# Side-chain replacements in a nanobody against TusB/DsrH

A surface that mixes carboxylates with exposed aliphatic side chains poses a double problem: a binder must cover the nonpolar groups while compensating the polar ones for the water they lose. The site examined here, on the sulfur relay protein TusB/DsrH from Pseudoalteromonas, spread such a mixture across helices, strands and loops. Structures and outcomes were all computed, each effect being judged by how a model rated the interface, with nothing measured in a laboratory.

Target sequence: MSITVHIFSKPLRYYSNNFNLALIGERDKILLQQDACYDQARFAATFNKNLYMLETCSIARGISPANLVTLIDDLSWVDLLVASDKSITW

Starting nanobody (VHH): QVQLQESGGGLVQAGGSLRLSCAASGSTSGFLSLTWYRQAPGKQREWVATMTGRGRTHYASSVEGRFTLSRDNAKNTVYLQMNSLKPEDTAVYYCNLNTPFDSYWGQGTQVTVSS

Modelled complex:
């Protein structure tokens, strides 16, 4: 079974007209970077598991990980991508 | 399959110290992060501290300066040293290990700080 990593850089509302939740499989992973990190609570409420936030984005914005969001460093980000079958940047 | 065992909780007076341990047994496929959370009765689970795969540490503002993460790779264990404990630190503390493939949780260890 294929596992896709989905990369978001903007608040969830930015994608509302072009986004189909059916494209995100149960075992897929959600990676938040840049301004998507400000909206982590909404992403967590929508997807509720497998959510990650990049450490450098957290530091640069002065935000802490929300419940259900895992903080990872940049090398771990690469390890996640390598362990997956493909990635989609939205 | 990895299992996590928290230990080191207990009853302590305000101003005291405890060291929590999160020991991983079994085979791991990597290490993205290890995170401590806590949950007090009637409250939502709260992020406490994270050690990333490269060993960098991050702390919630409520515990920064009082709590310290460390790691013993030979024992496959991450420690949370808790100093200057306050009654508001009373909670069940959970460790969470994330790997590239799976997320693992311990059963929790109770910390009670009396005034």
């Amino acid at each position: 079974m294929s596992i896709t990593v989905h990369i978001f850089s903007k608040p969830l509302r930015y994608y509302s007209n072009n986004f189909n939740l059916a494209l995100i499989g149960e075992r897929d992973k959600i990676l938040l970077q840049q301004d998507a990190c400000y909206d982590q609570a909404r992403f967590a409420a929508t997807f509720n598991k497998n959510l990650y936030m990049l450490e450098t984005c957290s530091i640069a914005r002065g935000i802490s990980p929300a419940n259900l969001v895992t903080l990872i460093d940049d090398l771990s980000w690469v390890d996640l991508l390598v362990a997956s079958d493909k990635s989609i940047t939205w | 399959q990895v299992q996590l065992q928290e230990s080191g909780g207990g009853l302590v007076q305000a101003g005291g110290s405890l060291r929590l341990s999160c020991a991983a047994s079994g085979s791991t496929s990597g290490f993205l992060s290890l995170t401590w959370y806590r949950q007090a009765p009637g409250k939502q689970r709260e992020w406490v501290a994270t050690m990333t795969g490269r060993g960098r540490t991050h702390y919630a503002s409520s515990v920064e300066g009082r709590f310290t993460l460390s790691r013993d790779n030979a024992k496959n264990t991450v420690y949370l040293q808790m100093n200057s404990l306050k009654p508001e630190d009373t909670a069940v503390y959970y460790c969470n290990l994330n790997t590239p493939f799976d997320s693992y949780w311990g059963q929790g260890t109770q910390v009670t700080v009396s005034s």

Numbering ran sequentially along each chain and followed no antibody scheme. Each trial was made on, and compared with, the best design so far, called the template.

## 1. H58L

In CDR2, H58 hydrogen-bonded to target E55 and lay against target I59 and L71. With leucine there, the design scored below the template, and its binding mode was uncertain. Leucine cannot hydrogen-bond to a carboxylate through its side chain, which probably accounted for the loss.

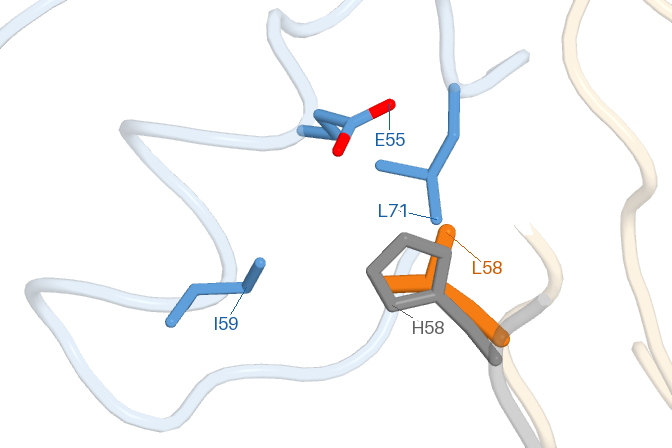
H58L beside target E55, I59 and L71, with the old side chain gray, the new one orange and target residues blue. Each close-up shows one of several predicted models, with close polar atoms joined by dashes; the discussion ignores those that don't recur across predictions.

## 2. T52Y+R56Y

Tyrosines replaced two CDR2 residues: T52, hydrogen-bonded to target D73, and R56, salt-bridged to target E55. The pair scored far below the template and could not be placed reliably. Two large rings may have crowded this acidic patch, although their separate effects were unknown.

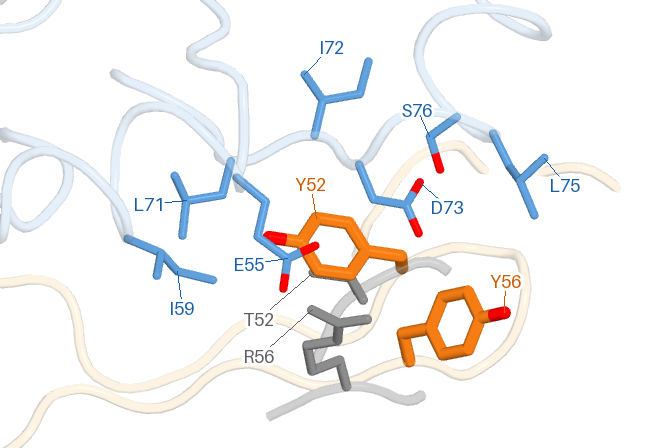
T52Y+R56Y among target residues including E55, I72 and D73.

## 3. R54F

R54 of CDR2 contacted target D73 and L75, bonding to D73 through its backbone. The phenylalanine variant scored below the template. No dependable complex emerged, but a rigid ring may have fitted less easily than a flexible chain.

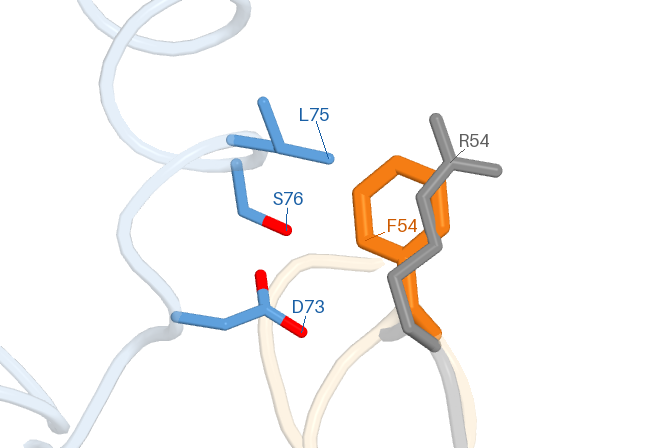
R54F near target D73, L75 and S76.

## 4. T50W+T52H

Within CDR2, T50 only grazed target L71, while T52 bonded to target D73. Replacing both gave a design that scored far below the template, with no trustworthy arrangement of the chains. Excess bulk at either position was a plausible cause.

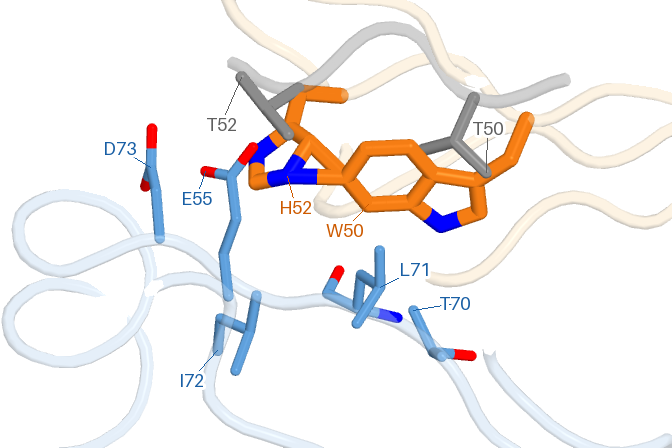
T50W+T52H with target E55 and T70 through D73.

## 5. H58M

Methionine took the place of the histidine that met target E55, I59 and L71. This design scored below the template. M58 still touched E55 and L71 but lacked the hydrogen bond and the I59 contact, and binder G53 and R54 lost their backbone bonds to target D73. Gains elsewhere, including a bond from binder Y37 to the backbone of target V69, did not compensate. Together with H58L, this suggested that nonpolar contact alone was insufficient here.

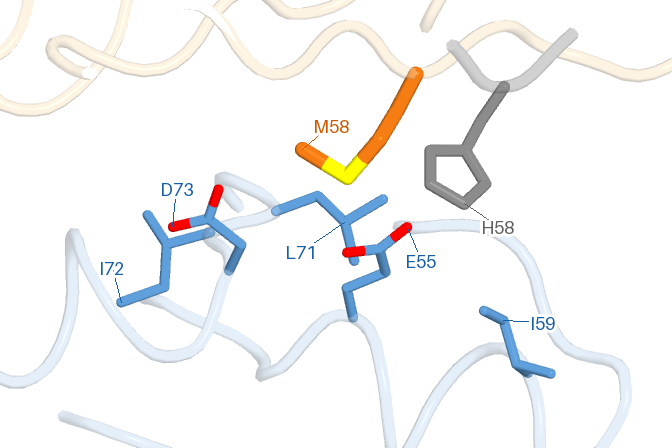
H58M among target residues including E55, I59 and L71.

## 6. R54I+N98Y

R54 lay against target D73 and L75, and N98 of CDR3 against target T70. Their joint replacement scored far below the template. The model could not position this binder with confidence, so branching at position 54 and bulk at 98 both remained possible explanations.

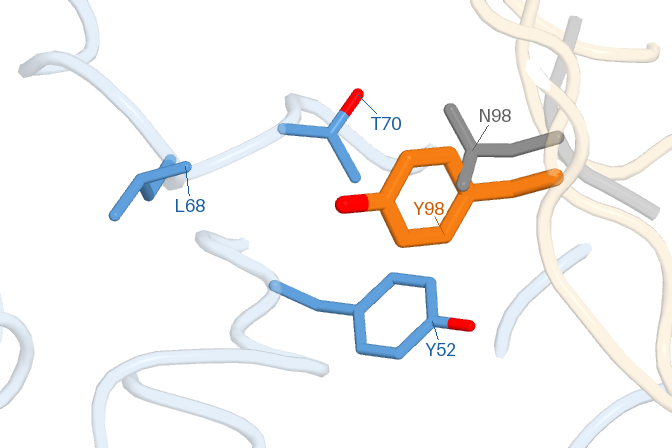
N98Y near target Y52, L68 and T70.

## 7. N98H

The asparagine resting on target T70 became histidine. The design scored above the template, and N98H was carried forward. H98 both contacted and hydrogen-bonded to target Y52 and T70, while binder T52 gained contact with target I72. A compact ring with two polar nitrogens probably suited these two hydroxyl-bearing strand residues.

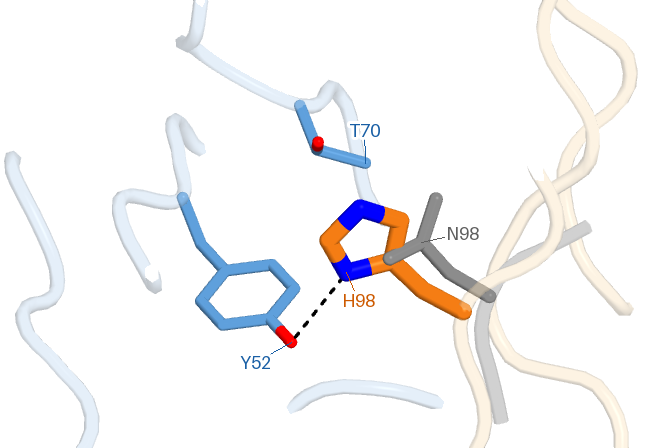
N98H beside target Y52 and T70.

## 8. T52S+R56Y

T52 now touched target I72 as well as bonding to D73, and R56 paired with target E55. This combination scored below the template. S52 kept the D73 bond but lost I72, Y56 scarcely reached E55, and binder G53 lost its backbone bond to D73. The threonine methyl may have helped to seat the loop, though neither replacement was tested alone.

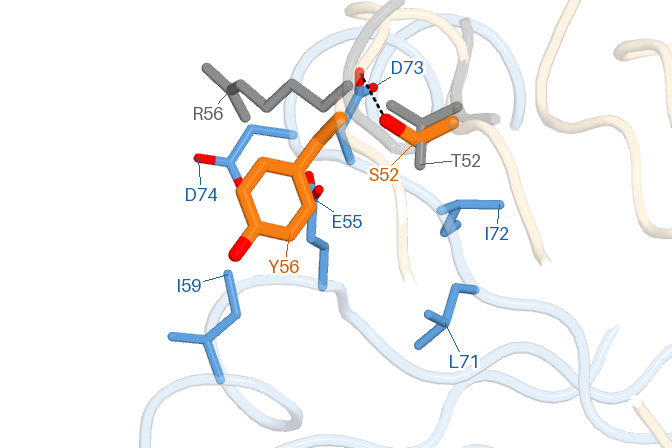
T52S+R56Y among target residues including E55, I72 and D73.

## 9. L32N+R54F

L32 of CDR1 touched target Y52 and S76, with a backbone bond to S76, while R54 met target D73 and L75. The double variant scored below the template. N32 bonded to S76 but lost Y52, and F54 kept its backbone bond and L75 contact without resting against D73. Reduced packing was a likely cause, but since R54F had been unfavorable alone, the share due to L32N was unclear.

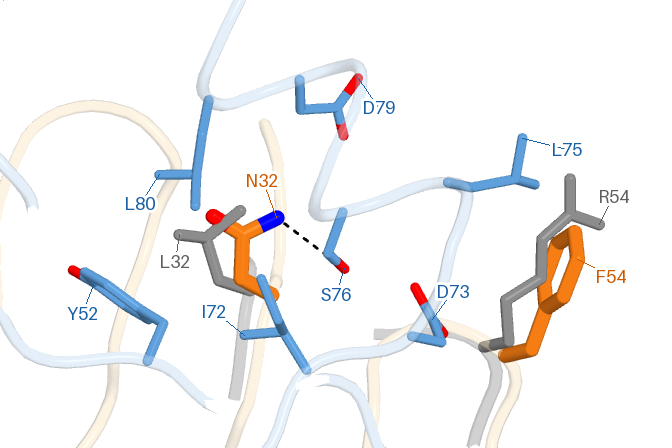
L32N+R54F among target residues including Y52, D73, L75 and S76.

## 10. F101L

F101 of CDR3 touched target A83 and made backbone bonds to target R27 and K29. The leucine variant scored about level with the template, which was retained. L101 had no persistent contact, and binder T52 exchanged its bond to target D73 for contact with target L71. The aromatic ring appeared dispensable.

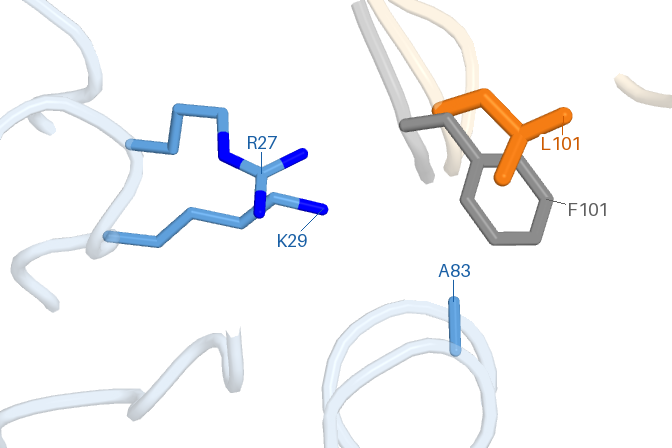
F101L near target R27, K29 and A83.

## 11. F101G

Glycine removed the whole side chain that had touched target A83. The design scored neither clearly above nor below the template and was not kept. G101 only brushed target K29, suggesting that the original contacts contributed little.

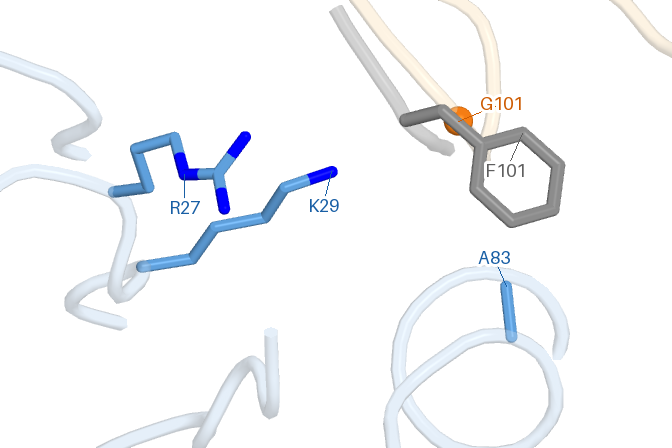
F101G with target R27, K29 and A83.

## 12. F101S

Serine put a small polar group where phenylalanine had met target R27, K29 and A83. It scored roughly the same as the template, which stayed in place. S101 made only glancing contact with K29. With three dissimilar replacements tolerated, this position seemed peripheral.

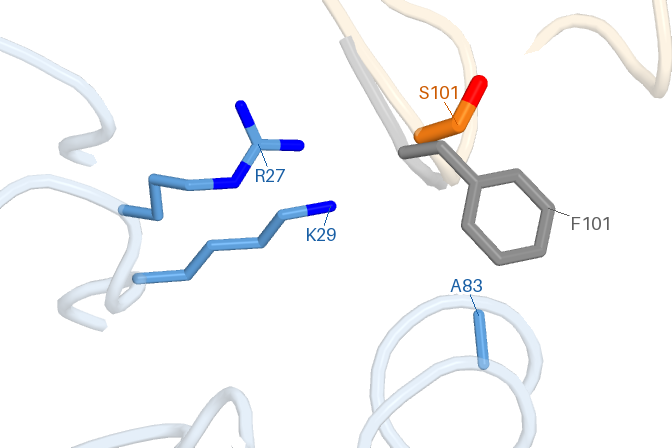
F101S alongside target R27, K29 and A83.

## 13. R56S+P100V

R56 formed the salt bridge to target E55, while P100 of CDR3 sat loosely by target K29, D79, L80 and A83. The pair scored above the template, and both replacements were carried forward. V100 settled against D79 and A83, S56 hardly reached E55, and binder F101 lost its A83 contact. Closer packing on the helix may have produced the gain, but neither replacement was isolated. The salt bridge was evidently not essential in this combination.

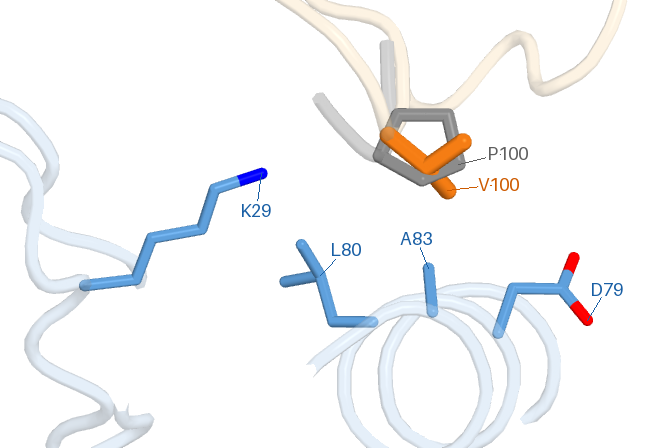
P100V near target K29, D79, L80 and A83.

## 14. R54L

Leucine replaced the arginine lying against target D73 and L75. It scored on a par with the template and was not adopted. L54 preserved both contacts and the backbone bond to D73. The position therefore seemed to use the aliphatic portion of arginine more than its charge, a role that phenylalanine had apparently filled less well.

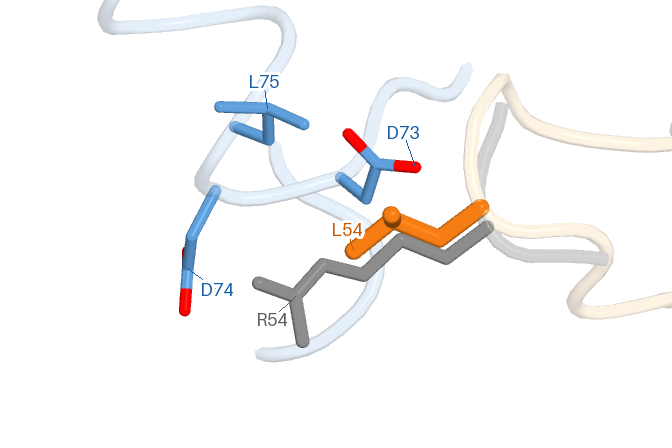
R54L beside target D73, D74 and L75.

## 15. F31N

F31 of CDR1 made only marginal contact with target S76. Its replacement by asparagine scored below the template. N31 was equally marginal, and binder R45 gained a hydrogen bond to target N67, so the contacts did not explain the decline. The ring may have supported the shape of CDR1.

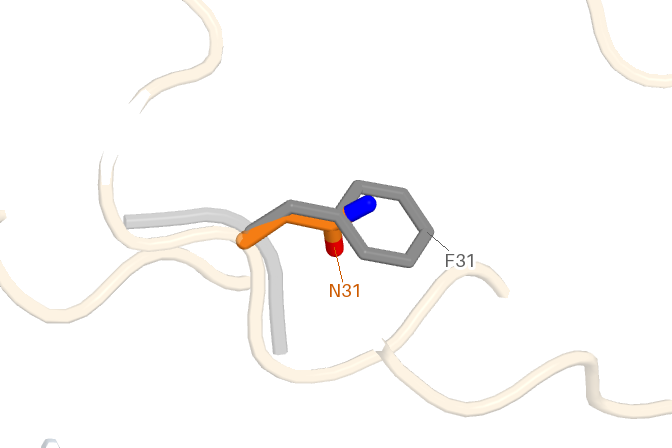
F31N, with no target residue close enough to be drawn.

## 16. D102E

D102 of CDR3, which had no lasting target contact, was lengthened by a methylene group. The design scored about even with the template and was set aside. E102 formed a salt bridge with target R27, and binder F101 gained a backbone bond to target K29. The costs of desolvating and ordering the charged groups may have cancelled any benefit.

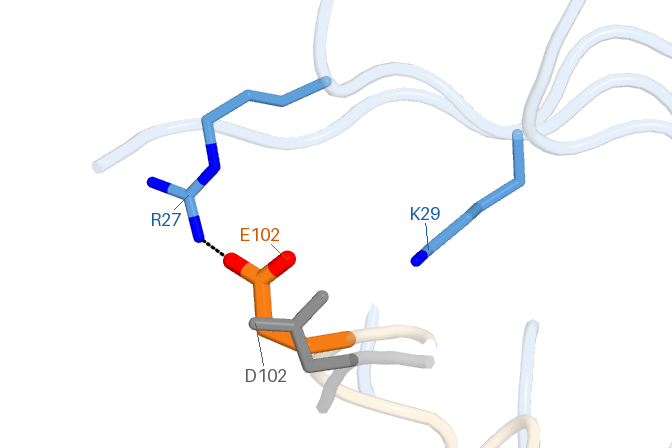
D102E near target R27 and K29.

## 17. S33D+T99W

S33 of CDR1 hydrogen-bonded to the backbone of target L71, and T99 of CDR3 lightly touched target K29. Together the replacements scored far below the template and left no reliable complex to inspect. A carboxylate against the strand backbone or an oversized indole could each have been responsible.

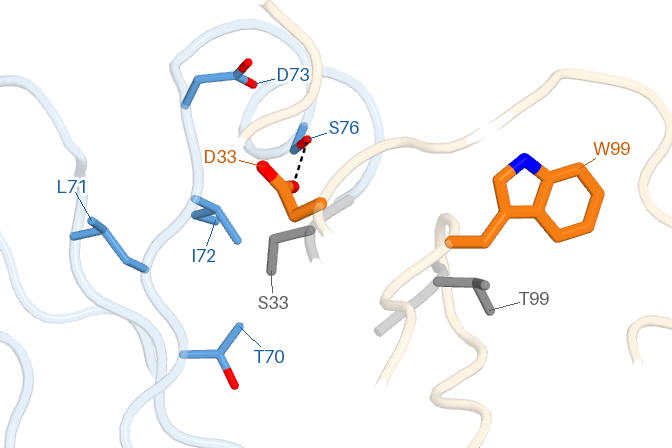
S33D+T99W with target T70 through D73 and S76.

## 18. L32R

In this template, L32 lay among target Y52, S76 and L80, with a backbone bond to S76. The arginine variant scored below the template. R32 touched S76 and formed a salt bridge with target D79, but gave up Y52, L80 and the backbone bond. Binder V100 lost target A83, while binder F101 gained contacts with target K29 and L80. The new ion pair probably could not repay the lost nonpolar packing.

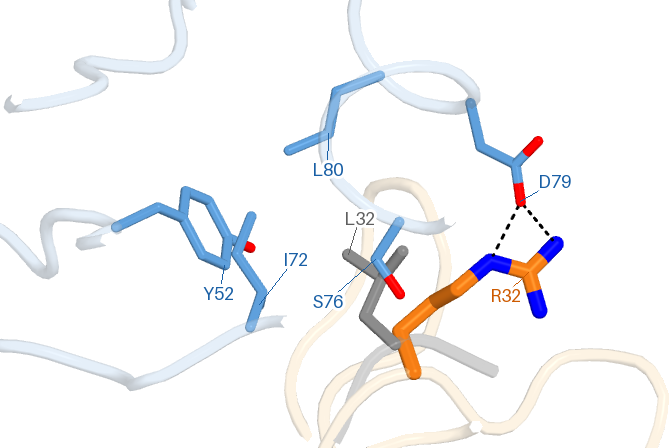
L32R among target Y52, I72, S76, D79 and L80.

## What the predictions favored

The best design carried R56S+N98H+P100V and scored far above the starting nanobody, with a confidently predicted interface.

Final sequence: QVQLQESGGGLVQAGGSLRLSCAASGSTSGFLSLTWYRQAPGKQREWVATMTGRGSTHYASSVEGRFTLSRDNAKNTVYLQMNSLKPEDTAVYYCNLHTVFDSYWGQGTQVTVSS

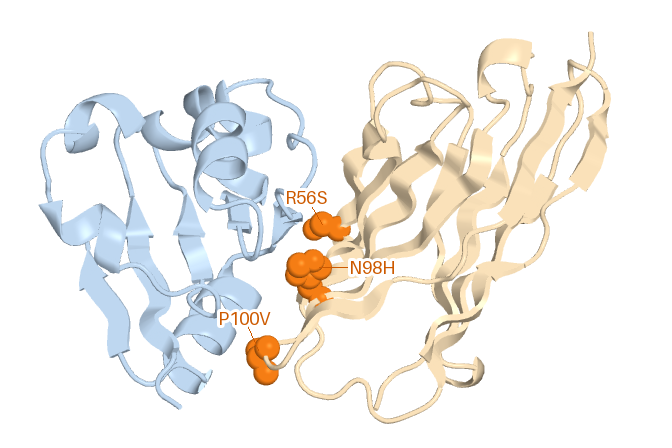
The final complex, with the target pale blue, the binder pale orange and the side chains of R56S+N98H+P100V as orange spheres.

The predictions favored a binder anchored along target T70 to D73. Binder S33 bonded to the backbone of target L71, binder T50 rested on that leucine, and binder T52 and the backbones of G53 and R54 bonded to target D73. Two binder histidines combined packing with hydrogen bonding: H58 at target E55, and H98 at target Y52 and T70. Nonpolar side chains completed the interface, with binder L32 against target Y52 and L80, V100 against target D79 and A83, and framework W47, which was never varied, against target S64 and P65.

On the binder, position 54 accepted arginine or leucine, 56 could be serine alongside V100, and 101 was permissive. The predictions disfavored purely nonpolar residues at 58, phenylalanine at 54, arginine at 32 and asparagine at 31. The largest losses came from paired replacements that put large rings at 50, 52, 98 or 99. New salt bridges brought no improvement, so predicted binding appeared to depend more on close fit and well-placed hydrogen bonds than on additional charge pairing.